User: A methionine sits on a helix of cofilin, the target, in the middle of the site this two-helix minibinder is modelled to cover.

Target: MSRSGVAVADESMKAFNDLKLGKKYKFVLYGLNDSKTEIIVKETSDAQDYDAFLEKLPEDDCLYAVYDFEYEIGGNEGKRSKIIFYTWSPDTAPVRAKMVYASSKDALRRALNGVSTDIQGTDFSEVAYESVLDRVSKGAGSH

Starting binder: GAAELRRKRRLYRRIFGLFEEFVERFDENEREASRLFNEFLRVEANGLDEAELRRVRDRLRALMQ

Here is the predicted structure of the unmutated complex.
Amino acid sequence: MSRSGVAVADESMKAFNDLKLGKKYKFVLYGLNDSKTEIIVKETSDAQDYDAFLEKLPEDDCLYAVYDFEYEIGGNEGKRSKIIFYTWSPDTAPVRAKMVYASSKDALRRALNGVSTDIQGTDFSEVAYESVLDRVSKGAGSH
Amino acid sequence: GAAELRRKRRLYRRIFGLFEEFVERFDENEREASRLFNEFLRVEANGLDEAELRRVRDRLRALMQ
Repeated sequence: MSRSGVAVADESMKAFNDLKLGKKYKFVLYGLNDSKTEIIVKETSDAQDYDAFLEKLPEDDCLYAVYDFEYEIGGNEGKRSKIIFYTWSPDTAPVRAKMVYASSKDALRRALNGVSTDIQGTDFSEVAYESVLDRVSKGAGSH
Repeated sequence: GAAELRRKRRLYRRIFGLFEEFVERFDENEREASRLFNEFLRVEANGLDEAELRRVRDRLRALMQ
């Protein structure tokens, strides 16, 4: 079962466009519904602090997320913004959940136009602000 | 090229199937299998290096003994 047949809910696409085009949200959290048939919005937020986003990542379960990541290059060159896609699969999440989220990722990721960077997070150090900043400021680090 | 990528993807899917077999035979929260699955996810995220895929496969097979 290397690829699931999950659908992407209309609300999931609307939330992404509200983040990307409408600038309504700073981040959106996604997950599977209870029957594992559809990727749905779990939460949206306009909280500007990156730590607010990190606090939403469960230590024992999986999520996907998108974040409108603002940063500066060179201090005085003004701000840059990139949309980051996260797959969150922490060590203490159940293996069955990790497997379902891994096989469902492409359904969501292919639907999200305008994502510049993909991050596979298995612990908080991989998704920490400085780690993400390093990835986006080096250009091709998204793979 | 495309043929090489398809071959690596087939190997990836085969290993994913081994993880599915492992979970059916053992507790899904088994710590070693869970860590190895995260390594497997990182191999995919970093370009499906064939040597790394084979290392994951061999380690998983050892756990299944």

How do they meet?

Advisor: Every structure and binding effect described here is computed, not measured. Binder F16 and E20 on helix 1 and F37 on helix 2 gather around that methionine, target M99. Binder S34 and N38 hydrogen-bond to target K98, and binder L41 rests against target Q120.

User: What does the first step, S34N+N46R, do?

Advisor: It is predicted to boost binding and becomes the running best. On helix 2, N34 keeps a hydrogen bond to target K98, switches from the backbone of target D91 to that of A93, and adds contact with V95. R46 has no lasting contact, so N34 seems the likelier contributor.

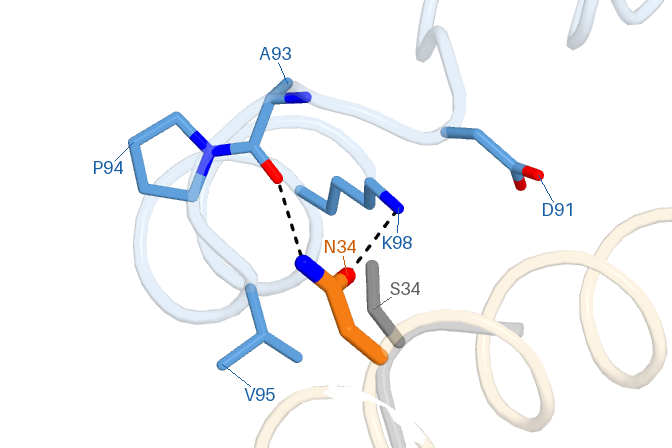
S34N is shown with the old side chain gray, the new one orange, and target D91, A93, V95 and K98 blue. Throughout, dashed lines are the polar contacts of just the one model drawn; the text goes by what most predictions agree on, which may be fewer bonds.

User: And L5M+R13D+F37I on top of that?

Advisor: Predicted affinity is lower. The smaller I37 loses target A102, D13 on helix 1 leaves target M1, and position 5 stays off the interface. Thinner packing may be the cause.

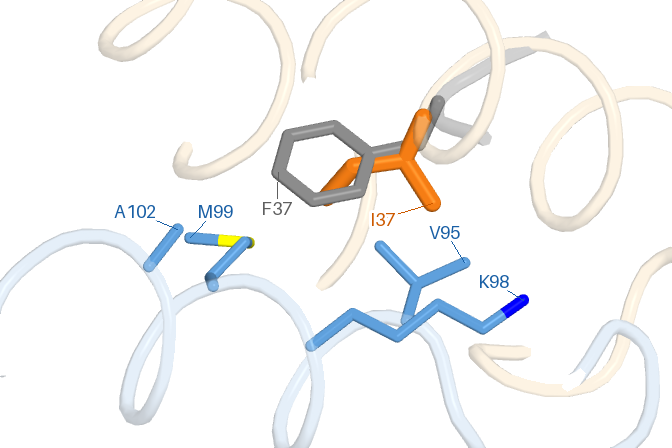
F37I appears beside target V95, K98, M99 and A102.

User: What about L18V+F37I?

Advisor: The calculation strongly disfavors it and cannot place the binder reliably. F37 lay against target V95, K98, M99 and A102, a surface that branched isoleucine may cover poorly. L18 had no steady target contact but could support the fold.

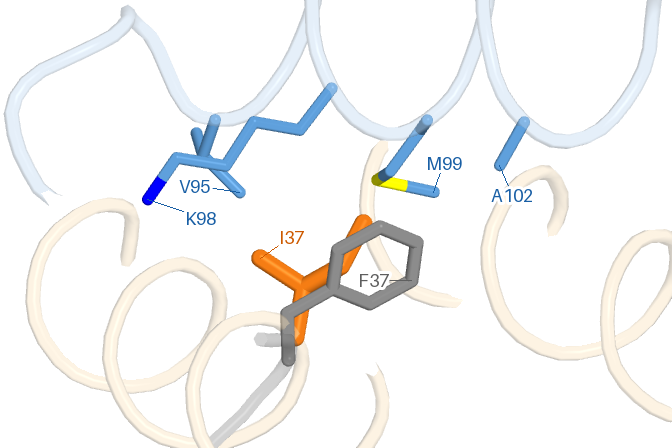
Target V95, K98, M99 and A102 surround F37I.

User: How does R9M+R13D+A45N fare?

Advisor: The modelled interface improves greatly, and all three edits join the running best. Where A45 on helix 2 only grazed target Q120, N45 hydrogen-bonds to its backbone and side chain and to target E126. An amide suits this polar patch because it both donates and accepts hydrogen bonds. D13 adds a bond to the backbone of target M1, while M9 has no regular partner.

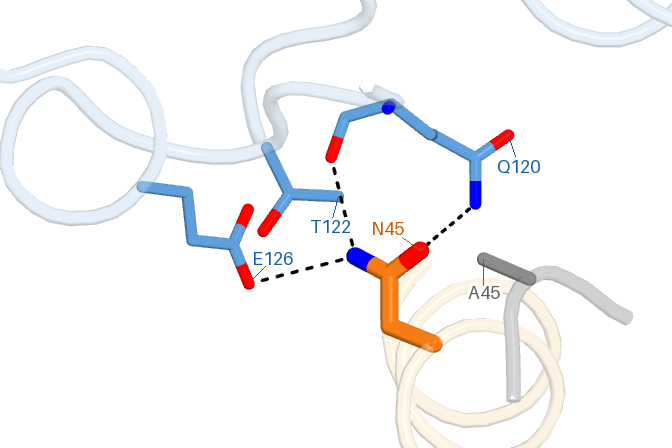
A45N is drawn with target Q120, T122 and E126.

User: What follows from M9R+R14E+N45A?

Advisor: It is predicted to be very harmful. Alanine cannot keep the bonds to target Q120 and E126. Positions 9 and 14 hold no steady contact before or after, which points toward position 45.

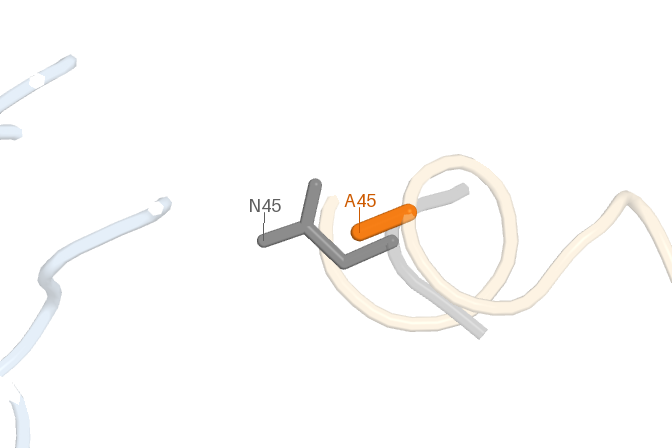
N45A is shown with the old binder laid onto the new pose.

User: And Y12F+N34Q+F37L?

Advisor: Predicted affinity is far lower, with no trustworthy binding arrangement. Y12 had touched target M1, N34 had bonded to target A93 and K98, and F37 had covered target V95, K98 and M99. A longer amide or a missing ring could spoil that fit.

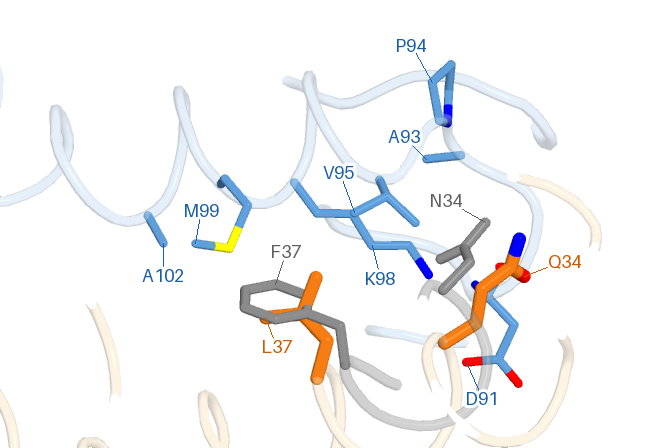
N34Q+F37L appears with target A93, V95, K98 and M99.

User: What does N34S+F40I+N45A do?

Advisor: The modelled interface deteriorates sharply. S34 still bonds to target A93 and K98 and adds D91, while position 40 stays clear of the target. A45 merely brushes target Q120, making the lost amide the main suspect.

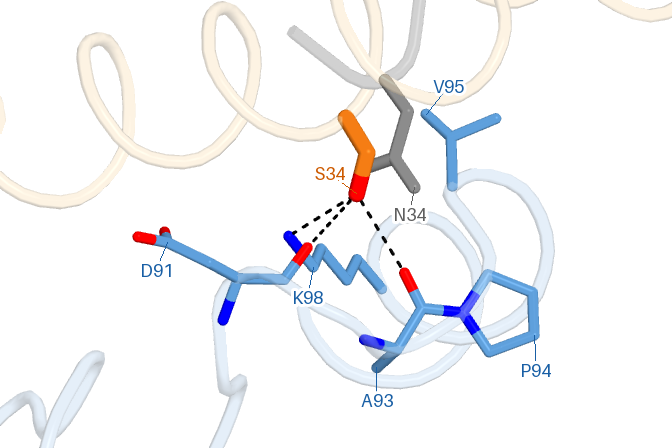
N34S sits beside target D91, A93 and K98.

User: How about F16G+E20L+L41E?

Advisor: This is predicted to diminish binding greatly. Glycine removes the ring lying on target M99, A102 and S103, and may loosen helix 1. L20 still meets target M99. E41 gains a bond to target S89 but gives up leucine's packing against Q120 and T122.

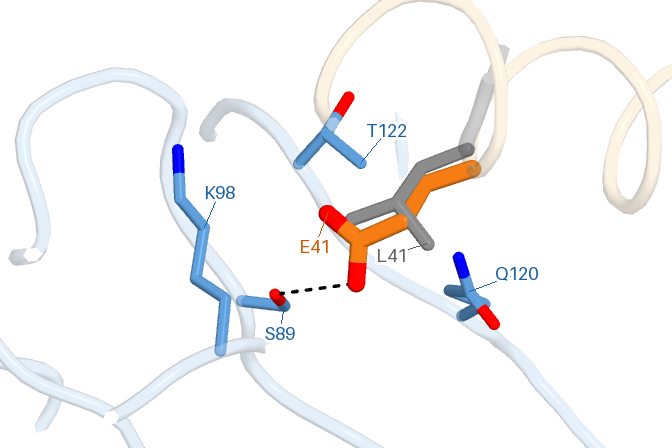
L41E is shown with target S89, K98, Q120 and T122.

User: And A33G+F37M+N38G?

Advisor: It is disfavored by the calculation. M37 keeps the ring's partners and position 33 still skims target V95, but G38 loses hydrogen bonds to target D91 and K98. Two glycines may also destabilize helix 2.

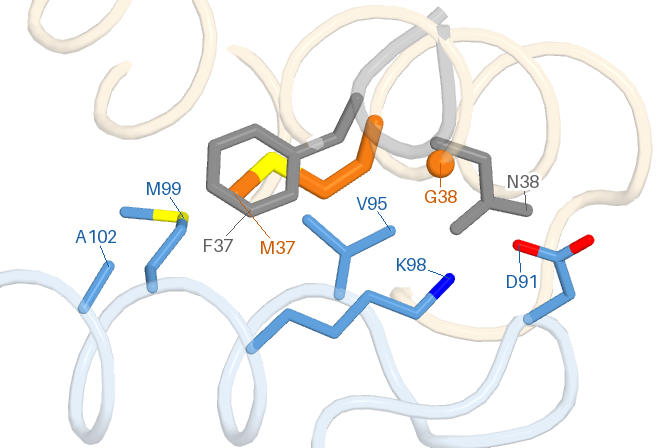
F37M+N38G is drawn near target D91, V95, K98 and M99.

User: What does L18V+F37I do to the present running best?

Advisor: It is again predicted to be very harmful, leaving the binder's placement uncertain. N45 apparently cannot make up for changing both L18 and the ring that lay over target V95, K98 and M99.

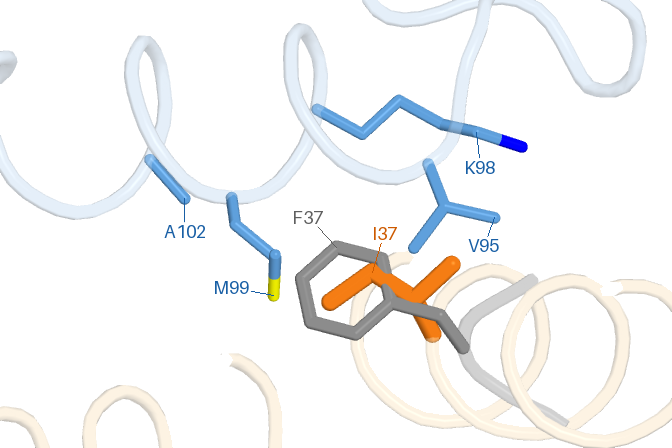
F37I is shown against target V95, K98, M99 and A102.

User: What about L11A+N45A?

Advisor: Predicted affinity is much lower. Position 11 on helix 1 has no steady target partner either way, whereas A45 forfeits the hydrogen bonds to target Q120 and E126.

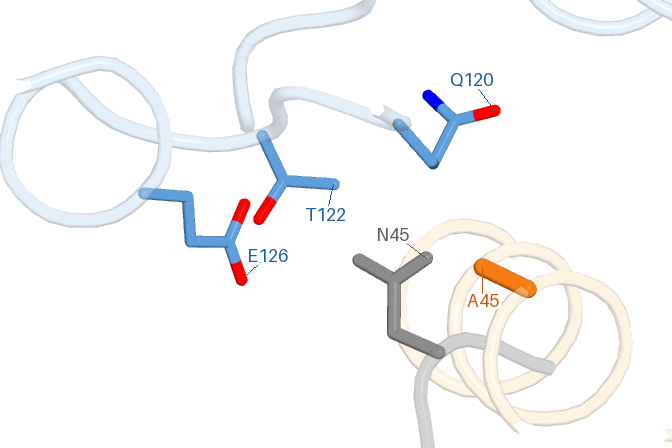
N45A appears with target Q120, T122 and E126.

User: And L5M+N45A?

Advisor: This too is strongly disfavored by the calculation. Position 5 remains off the interface. A45 does lie against target Q120 here, suggesting that contact alone cannot replace the amide's bonds.

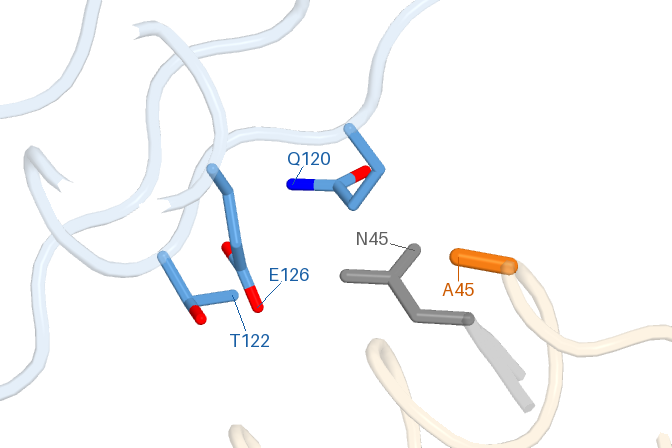
Target Q120, T122 and E126 are drawn around N45A.

User: How does L41K+E44I fare?

Advisor: It is predicted to diminish binding. K41 keeps leucine's contacts and bonds to target S89, but brings a positive charge near target K98. Further along helix 2, I44 loses a hydrogen bond to target Q120. Either cost could outweigh the gain.

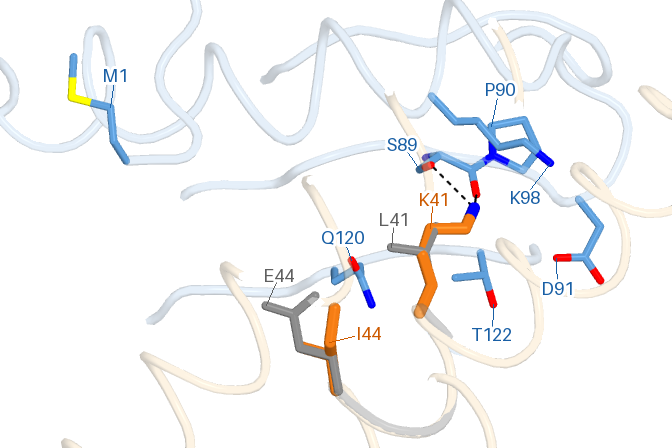
L41K+E44I is shown with target S89, K98, Q120 and T122.

User: What comes of E20Q+E30V?

Advisor: The modelled interface deteriorates markedly. Q20 still rests on target M99, but V30 on helix 2 loses glutamate's salt bridge to target R96 and its contact with V95, the more plausible cause.

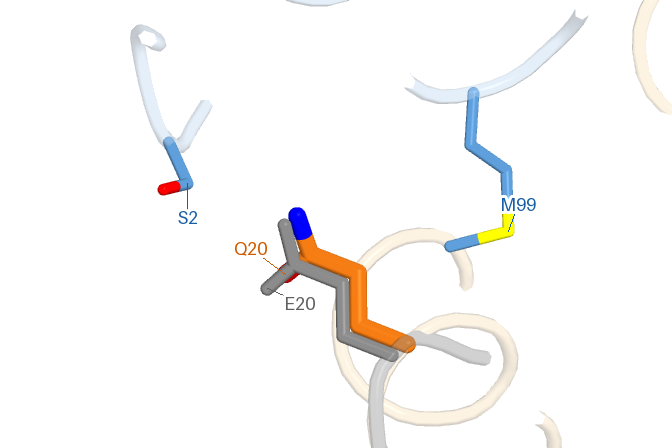
E20Q appears beside target S2 and M99.

User: And Y12V+E24K+E30S?

Advisor: Predicted affinity is far lower. V12 still touches target M1, while K24 loses a marginal contact with target R96. S30 holds neither target V95 nor R96, and a new salt bridge from binder E28 to R96 apparently does not compensate.

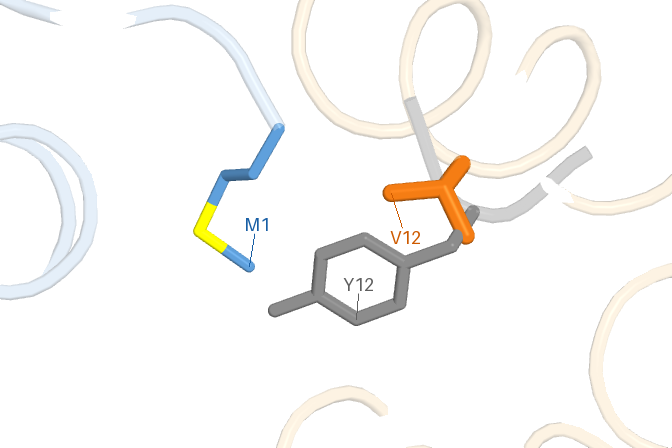
Y12V is drawn with target M1.

User: What does F16W+N34S do?

Advisor: It is predicted to be harmful. The bulkier W16 keeps target M99 and S103 but loses A102. S34 bonds to target D91, A93 and K98, yet no longer lies against V95. Both edits may loosen the packing.

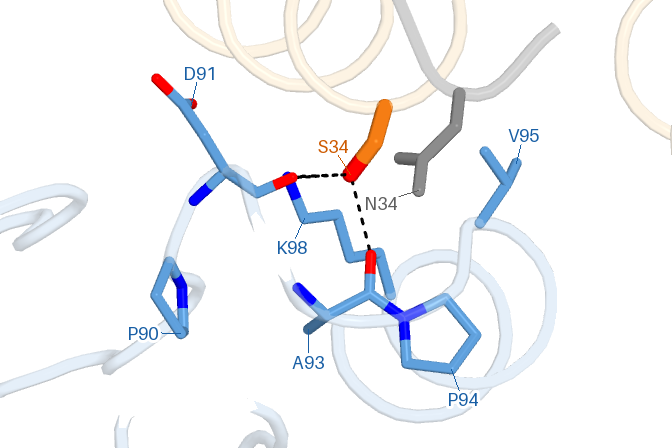
N34S is shown among target D91, A93, V95 and K98.

User: And D27N+E30D+E44M?

Advisor: The calculation strongly disfavors it. N27, in the binder's loop, loses a faint contact with target R96, and M44 loses the bond to target Q120. D30 keeps its charge but lets go of target V95 and R96, suggesting that aspartate is too short.

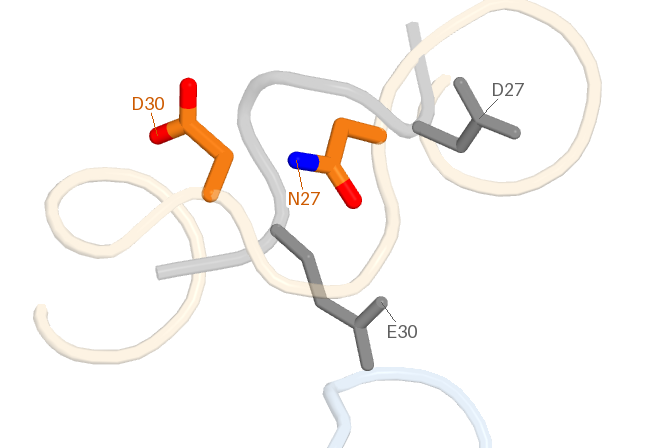
D27N+E30D is shown with the old binder laid onto the new pose.

User: Which design is best overall, and what does this target want?

Advisor: The best carries R9M+R13D+S34N+A45N+N46R, with much higher predicted affinity than the start and a confidently modelled interface.

Final binder: GAAELRRKMRLYDRIFGLFEEFVERFDENEREANRLFNEFLRVENRGLDEAELRRVRDRLRALMQ

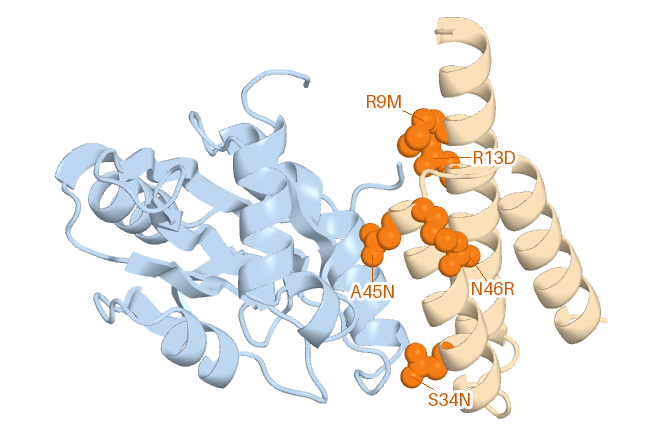
The final complex shows the target in pale blue, the binder in pale orange, and side chains that differ from the start as orange spheres.

The predictions favor a nonpolar center, with binder F16 and F37 around target M99 and binder L41 against target Q120 and T122. Around it, they favor asparagines on helix 2: N34 for target A93 and K98, N38 for target D91 and K98, and N45 for target Q120 and E126. Acidic binder residues complete the modelled interface, with E30 reaching target R96, E44 bonding to target Q120, and D13 joining Y12 at target M1.

They disfavor variants with alanine at binder position 45, a shorter or uncharged residue at 30, a charge at 41, glycine at 38, or a replacement for either phenylalanine at 16 and 37. Because every step combines edits, these preferences are inferences, with the best support for N45.